# A nanobody interface on a PglD N-terminal domain-containing protein

The surface this nanobody covers is mostly loop, bordered by part of a helix and a little of a strand, and it mixes charged side chains with aromatic and aliphatic ones. It belongs to a PglD N-terminal domain-containing protein from Bacillota. All the structures and binding changes here are computed predictions, not measurements.

Target sequence: MKLAIFGASGFAREVRDIAFILGYKEIIFIDKANGESHNVLKIVSEEDVYKLAKEKYRFTIGIGNPKIRMEISERFSDLEYVNLIHPAATFGFDQLAKIKNTVGNIICAGTRVTNNVKLGNFGIYYLNCTVAHDCIIEDYVTIASGANISGNVKLSKGSYIGTNACILQGNSITEKMVIGKNSIVGAGSVVTKKVPDNKIVKGIPAK

Starting binder sequence: EVQLVESGGGVVQPGGSLRLSCVASRISVSDKRMAWYRQTPGNQRDWLATIMTEGGLRYADSVKGRFTVSRDNAKNTVYLQMNSLRPEDTALYYCRDFTDDYWGQGTLVTVSS

A model of the two together, with the target as the first chain:
Amino acid sequence: MKLAIFGASGFAREVRDIAFILGYKEIIFIDKANGESHNVLKIVSEEDVYKLAKEKYRFTIGIGNPKIRMEISERFSDLEYVNLIHPAATFGFDQLAKIKNTVGNIICAGTRVTNNVKLGNFGIYYLNCTVAHDCIIEDYVTIASGANISGNVKLSKGSYIGTNACILQGNSITEKMVIGKNSIVGAGSVVTKKVPDNKIVKGIPAK
Amino acid sequence: EVQLVESGGGVVQPGGSLRLSCVASRISVSDKRMAWYRQTPGNQRDWLATIMTEGGLRYADSVKGRFTVSRDNAKNTVYLQMNSLRPEDTALYYCRDFTDDYWGQGTLVTVSS
Repeated sequence: MKLAIFGASGFAREVRDIAFILGYKEIIFIDKANGESHNVLKIVSEEDVYKLAKEKYRFTIGIGNPKIRMEISERFSDLEYVNLIHPAATFGFDQLAKIKNTVGNIICAGTRVTNNVKLGNFGIYYLNCTVAHDCIIEDYVTIASGANISGNVKLSKGSYIGTNACILQGNSITEKMVIGKNSIVGAGSVVTKKVPDNKIVKGIPAK
Repeated sequence: EVQLVESGGGVVQPGGSLRLSCVASRISVSDKRMAWYRQTPGNQRDWLATIMTEGGLRYADSVKGRFTVSRDNAKNTVYLQMNSLRPEDTALYYCRDFTDDYWGQGTLVTVSS
């Protein structure tokens, strides 16, 4: 199996490590940079993306920034995007089967997803994050390492939950705690109230 | 020769539903990345939905939540279920084997009162 990873940063190398465990044997990185030769890492420019697609490479976007991830996925909308799920991640009953209907998700070691969670596409679930029951996680959501998402939370498209942040539970399946589109919850924050779209909140309690 | 034959198009009122079918011959849809596109007169084809080789589903924002792509490997058929149709969904709809770059001939959908 062949994998091309958008991005060449430290996180992209963590994505490579997951792919290796999953049995990918040929792994290439894709970076925007031109000019200077790339070293011993197998890095190609974005101009080669469709050549890789013709060579039957599968694709993932190993870039933490959700806006950049969305832009790449839209510019290269017709690639064979795969999910990468670390074997040390855990899922409640039937939750893993629901992930098969998604594309482009990266789920790192120690991630815990419980039950009745709706997952979007192109999400990143960093090391040891948790997603409790009845959550809705929309497309391009990023949940950084150690973040805890309580039950009945909606993470709207493109939202970013910082390292070790805590999102308190919503009231019910029909009255969820909402983190708005493209909003950022700062590292270590405790969110006790809904967050509007396009906001940055931080602190304990987050505001 | 490889053929993709779309069917199920027709005239429907706004808010209505249609199910399009794409029957493949000489290839198996089960190991292909299959997609739906649409084209309005004088414009390029717009991507709508893809079903990945492993079964993952992806939708254009304009149809997400209203359209569902699926396949039935036993019938060698890809479907597009279209709900809550709007006049702007009026178009010629194409099935594509994206893996091998084959296109169907299209089926016309008209959404009008």

Numbering runs sequentially along each chain, without an antibody scheme. Each design is made from, and compared with, the best sequence so far, called the parent sequence.

## CDR1 and CDR2 along the target loops

Consider glycine 55 to alanine with leucine 57 to isoleucine, both in CDR2. Relative to the parent sequence, predicted affinity is sharply lowered. In the parent, binder Gly55 grazes target Lys100 and Asn101, while the Leu57 backbone hydrogen-bonds to target Asn101 and Asn121. The variant has no reliable pose. An added methyl or a beta-branched side chain could disturb this backbone, but the edits cannot be separated.

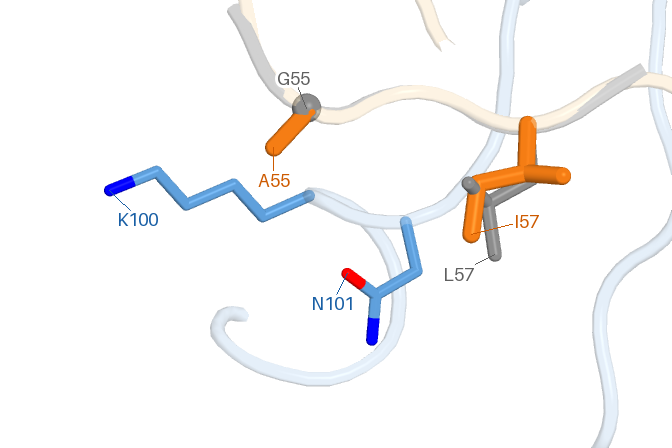
Glycine 55 to alanine and leucine 57 to isoleucine, with old side chains gray, new ones orange, and target Lys100 and Asn101 blue. Only one of the repeated predictions is pictured each time, with dashes for its possible hydrogen bonds; the text goes by what most predictions agree on, which may be fewer bonds.

The arginine 33 to leucine variant loses much of its predicted affinity. Arg33, in CDR1, hydrogen-bonds to the target's Asp78 backbone, lies against Leu79 and Glu80, and forms a salt bridge with Glu80. A leucine side chain cannot make the polar contacts, but without a trustworthy pose it is unclear whether that is the cause.

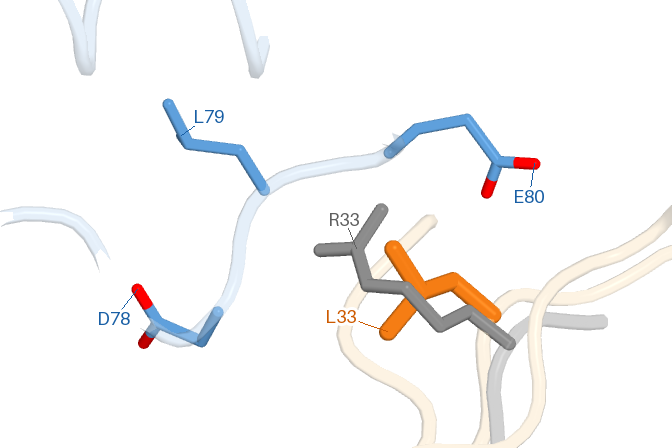
Arginine 33 to leucine beside target Asp78, Leu79 and Glu80.

Following glutamate 54 to asparagine, the modelled complex shows severely impaired binding. Binder Glu54 rests against target Arg58 and forms a salt bridge with it. Losing that charge pairing plausibly contributes, though the variant cannot be placed with confidence.

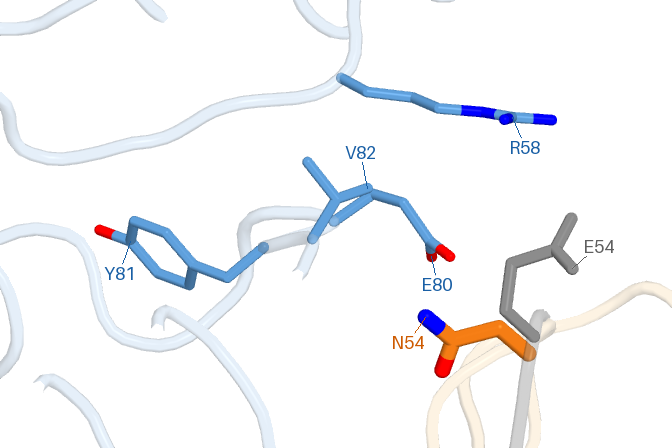
Glutamate 54 to asparagine with target Arg58, Glu80, Tyr81 and Val82.

Introduce glycine 55 to asparagine and you get a decline in predicted binding. Gly55 only brushes the target and the new pose is uncertain, so contacts explain little. Glycine may allow a loop shape that other residues adopt less easily.

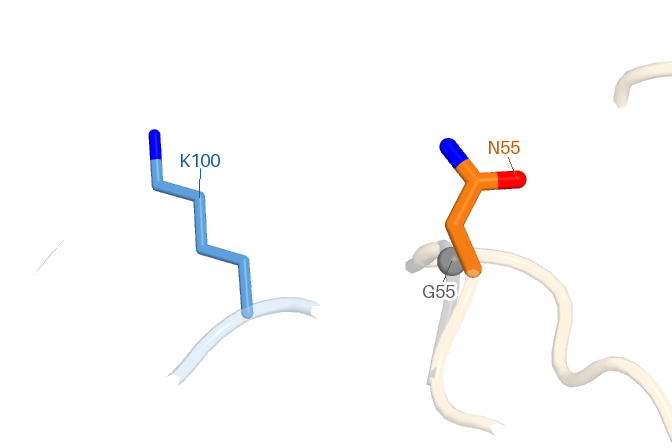
Glycine 55 to asparagine near target Lys100.

The methionine 52 to leucine design behaves as a badly compromised binder in the prediction. Met52, in CDR2, lies across target Glu80, Tyr81 and Val103, whereas the leucine variant finds no dependable pose. Hydrophobicity alone seems insufficient, and leucine's branched shape may fit poorly.

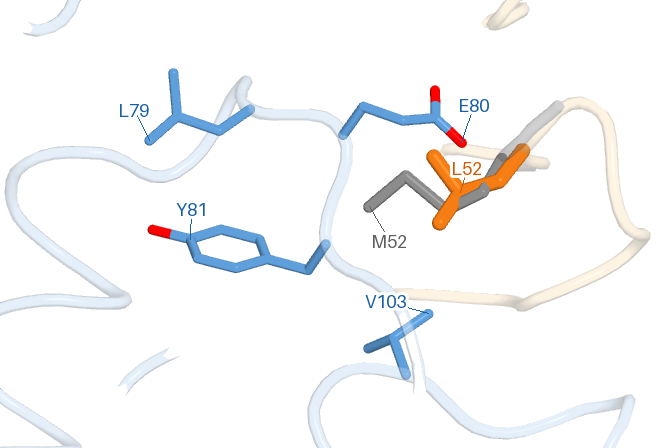
Methionine 52 to leucine, overlaid on the parent's pose, with target Leu79, Glu80, Tyr81 and Val103.

Methionine 52 to glutamine, compared with the parent sequence, produces tighter predicted binding. Gln52 keeps the packing against target Glu80, Tyr81 and Val103 and adds a hydrogen bond to the Tyr81 backbone. Glutamine offers roughly methionine's reach with a polar tip, which probably accounts for the gain, even though binder Arg33 loses its salt bridge to target Glu80. This edit is carried forward.

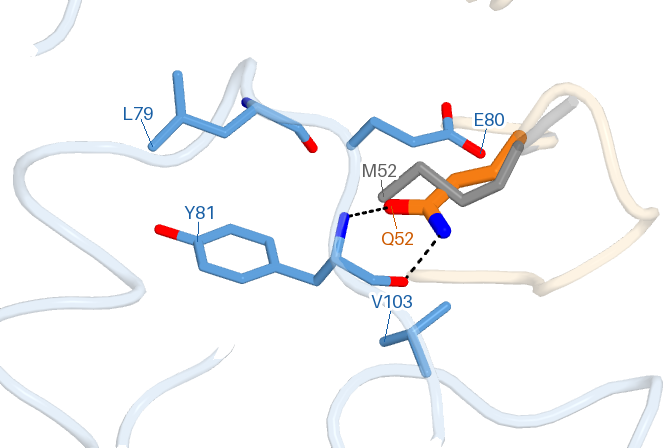
Methionine 52 to glutamine among target Leu79, Glu80, Tyr81 and Val103.

## The CDR2 stretch between target Glu80 and Phe122

Consider glutamine 52 to aspartate with arginine 58 to glutamate. Expected affinity falls far below that of the parent sequence. Binder Arg58 hydrogen-bonds to target Ser73 and Ser77 and leans on Val103 and Phe122, while Gln52 reaches the target's Tyr81 backbone. No convincing pose remains. New carboxylates may be unwelcome near target Glu74, Asp78 and Glu80, and aspartate is also shorter than glutamine.

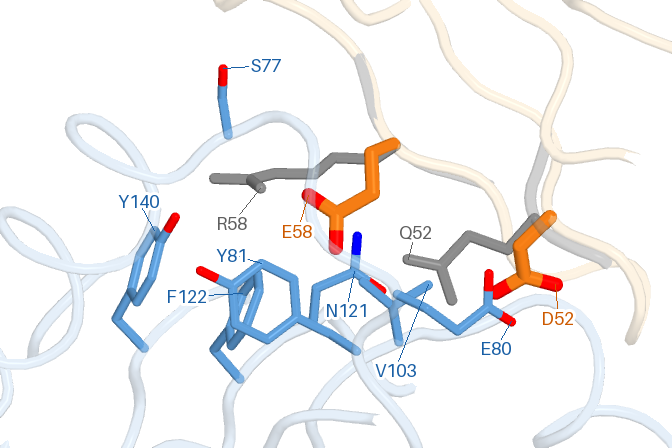
Glutamine 52 to aspartate and arginine 58 to glutamate, overlaid on the parent's pose, with target Ser77, Glu80, Tyr81, Val103 and Phe122.

The variant with glycine 56 to threonine and leucine 57 to phenylalanine loses a great deal of predicted affinity. Binder Gly56 skims the target from Lys100 to Val103, and Leu57 bonds through its backbone. Extra bulk could crowd this close approach, but the new placement is unreliable and either edit could be responsible.

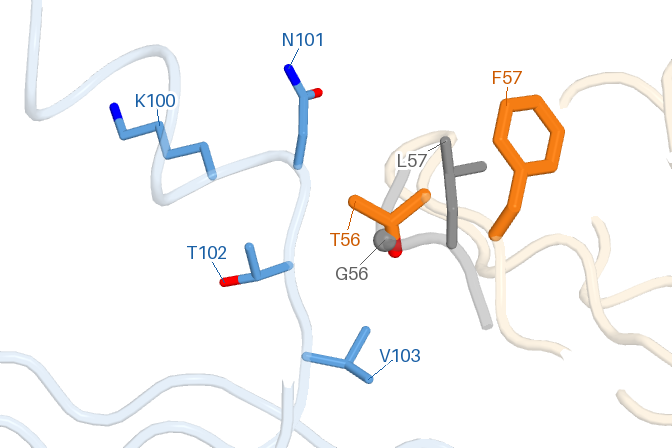
Glycine 56 to threonine and leucine 57 to phenylalanine alongside target Lys100, Asn101, Thr102 and Val103.

Following glycine 55 to leucine and arginine 58 to asparagine, the complex shows greatly impaired binding in the model. The glycine beside target Lys100 becomes bulky, and the long side chain reaching target Ser73 and Phe122 becomes short. Both could matter, and there is no credible pose to help decide.

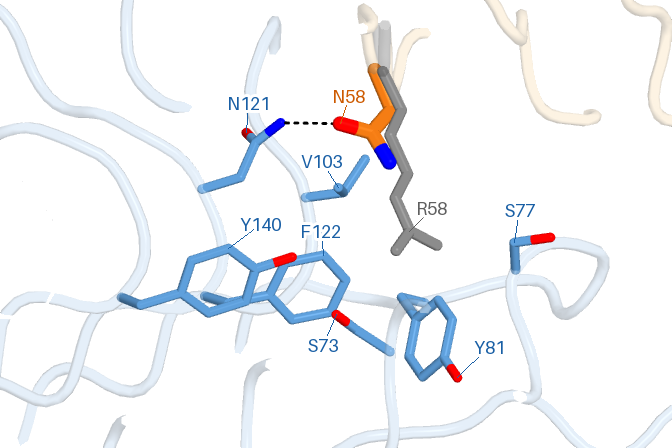
Arginine 58 to asparagine with target Ser73, Ser77, Tyr81, Val103 and Phe122.

Introduce threonine 53 to leucine with glycine 56 to asparagine and you get a steep decline in computed binding. Binder Thr53 holds target Glu80 through both backbone and side-chain hydrogen bonds. Leucine lacks the hydroxyl, and asparagine adds bulk where Gly56 skims the target. With the variant's pose unresolved, either explanation is tentative.

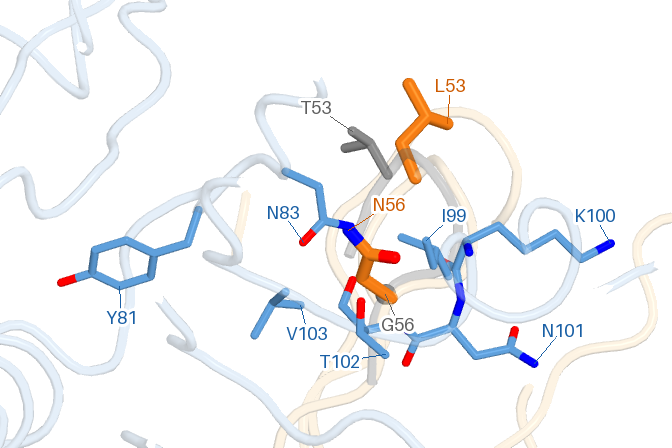
Threonine 53 to leucine and glycine 56 to asparagine, overlaid on the parent's pose, with target Tyr81, Asn83, Lys100, Asn101 and Val103.

The design with glutamate 54 to isoleucine and arginine 58 to lysine is predicted to be a weaker binder. Ile54 touches target Val82 and makes a backbone hydrogen bond to Glu80, but gives up the salt bridge to target Arg58. Binder Lys58 still reaches target Ser77 and Val103 while losing Ser73 and Phe122. Nearby, binder Leu57 settles against target Asn101 and Gln52 stops packing against target Tyr81. The new contacts apparently fail to cover the losses.

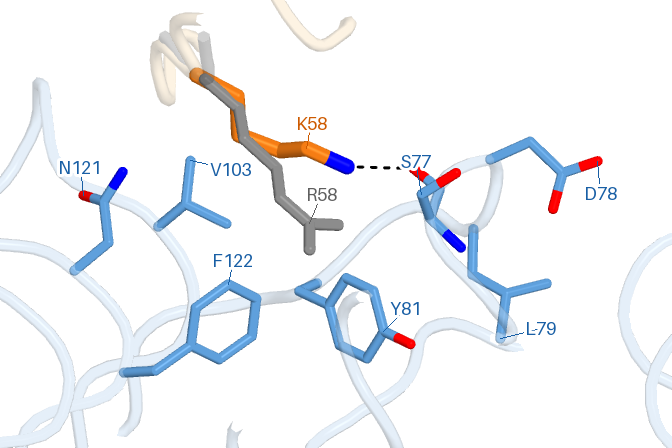
Arginine 58 to lysine near target Ser77, Tyr81, Val103 and Phe122.

Glutamate 54 to arginine produces looser predicted binding than the parent sequence. The salt bridge with target Arg58 gives way to positive charges sitting close together. Repulsion is the likely cost and, taken with the asparagine result, suggests this position prefers an acid.

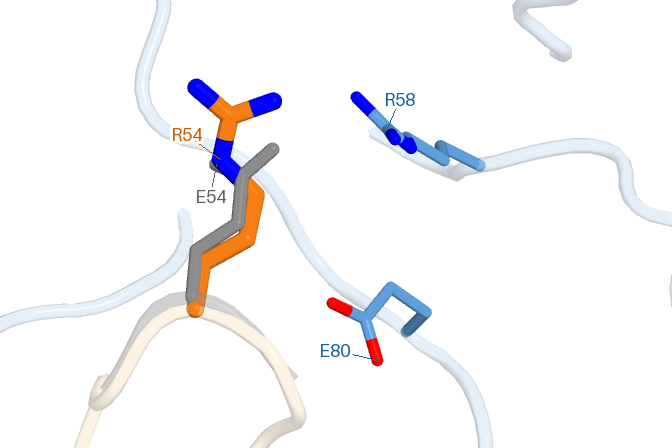
Glutamate 54 to arginine with target Arg58 and Glu80.

## CDR1 and CDR3 around target Asp78

Consider arginine 33 to isoleucine with phenylalanine 98 to serine. Relative to the parent sequence, predicted affinity is raised. Ile33 drops the hydrogen bond to the target's Asp78 backbone but stays against Leu79 and Glu80. Ser98, in CDR3, touches target Asp78 as phenylalanine does. Binder Arg96 gains a salt bridge with Asp78, and binder Glu54 gains a backbone hydrogen bond to target Glu80, although their negative charges now sit close.

The smaller residues may let the loops settle differently, but neither edit can be credited alone, and the contacts do not explain why leucine at 33 fares so differently. Both edits enter the parent sequence.

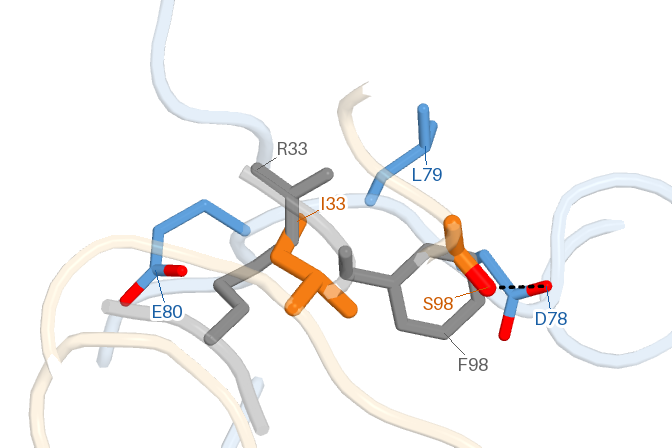
Arginine 33 to isoleucine and phenylalanine 98 to serine around target Asp78, Leu79 and Glu80.

The variant with serine 98 to threonine and aspartate 100 to serine roughly keeps its predicted affinity. Thr98 meets target Asp78 just as serine does, and binder position 100 makes no lasting contact with either side chain. The interface seems little changed, and the parent sequence stays.

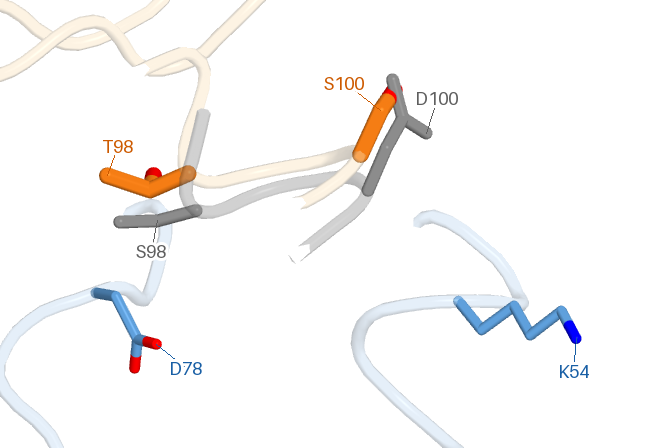
Serine 98 to threonine and aspartate 100 to serine with target Lys54 and Asp78.

## Binder position 58 and the patch around target Val103

Following isoleucine 33 to valine and arginine 58 to serine, the modelled complex shows essentially unchanged binding. Val33 keeps target Glu80 but loses Leu79. Ser58 gives up arginine's hydrogen bond and packing, merely grazing target Ser77 and Asn121, and binder Thr53 and Glu54 lose their backbone bonds to Glu80.

New contacts may compensate: binder Thr50 meets target Asp78, Gln52 bonds to the target's Leu79 backbone, and Asp100 forms a salt bridge with target Lys56. Neither edit is kept.

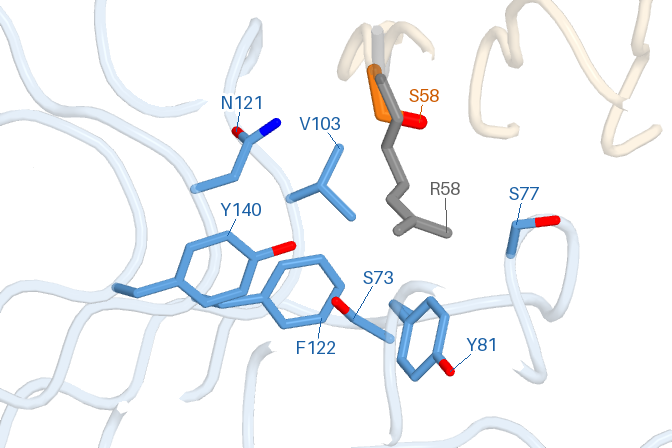
Arginine 58 to serine with target Ser73, Ser77, Val103, Asn121 and Phe122.

Arginine 58 to phenylalanine, compared with the parent sequence, produces tighter predicted binding. The ring gives up arginine's hydrogen bond to target Ser77 and its contact with Ser73, and nestles against Ser77, Tyr81, Val103 and Phe122. An aromatic side chain probably suits this largely nonpolar patch. Binder Trp47 also gains contact with target Glu74, and Thr50 bonds to the target's Ser77 backbone, while Leu57 loses its bond to target Asn101 and Ser98 eases off target Asp78. The edit is carried forward.

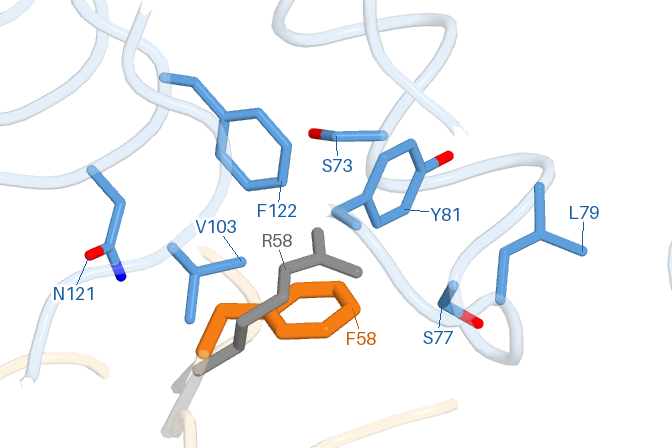
Arginine 58 to phenylalanine among target Ser77, Tyr81, Val103 and Phe122.

Consider phenylalanine 58 to asparagine with serine 98 to arginine. Expected affinity is lowered relative to the parent sequence. Of the ring's contacts, Asn58 retains only target Val103. Arg98 forms a salt bridge with target Asp78 and touches Tyr50, and binder Tyr37, Gln52 and Leu57 also gain contacts. However, binder Ile33 leaves target Asp78 and Leu79, and Trp47 leaves target Glu74. Lost packing may outweigh the gains, though the edits are not tested separately.

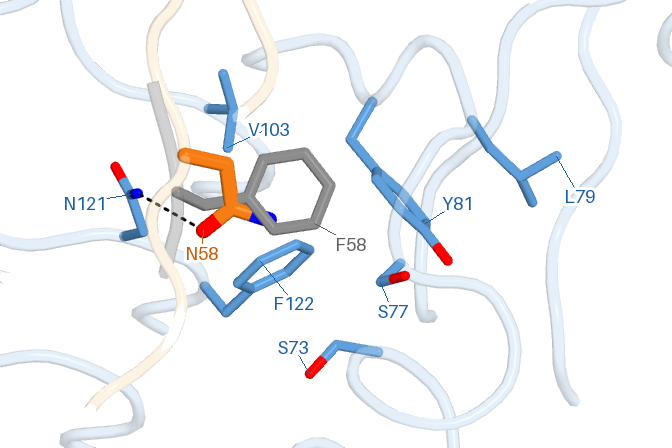
Phenylalanine 58 to asparagine with target Ser77, Tyr81, Val103 and Phe122.

## The interface as a whole

The best design combines arginine 33 to isoleucine, methionine 52 to glutamine, arginine 58 to phenylalanine and phenylalanine 98 to serine. It is predicted to bind far better than the starting binder, with a confidently modelled interface.

Final binder sequence: EVQLVESGGGVVQPGGSLRLSCVASRISVSDKIMAWYRQTPGNQRDWLATIQTEGGLFYADSVKGRFTVSRDNAKNTVYLQMNSLRPEDTALYYCRDSTDDYWGQGTLVTVSS

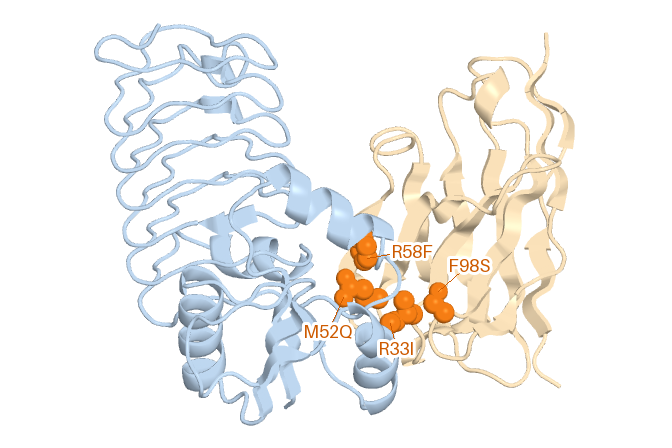
The final complex, with the target pale blue, the binder pale orange, and side chains that differ from the start as orange spheres.

The predictions favor a binder whose CDR2 carries the interface, covering the target from Ser77 to Tyr81 along with Val103 and Phe122. That means an aromatic ring at binder position 58, a side chain at 52 that both packs and hydrogen-bonds to the target backbone, and an acid at 54 facing target Arg58. Binder Thr53 holds target Glu80, though it is never edited alone.

Around that core, they favor isoleucine at 33 paired with a small hydroxyl-bearing residue at 98. Binder Trp47 and Thr50 support the contact at target Ser77, while binder Arg96, Asp61 and Lys64 form salt bridges with target Asp78, Lys157 and Asp139, respectively.

The predictions argue against leucine at 33 or 52, removing or reversing the charge at 54, and placing acids at 52 and 58 together. They also favor leaving binder Gly55, Gly56 and Leu57 alone, since every design that alters this stretch loses predicted affinity, although most carry more than one edit.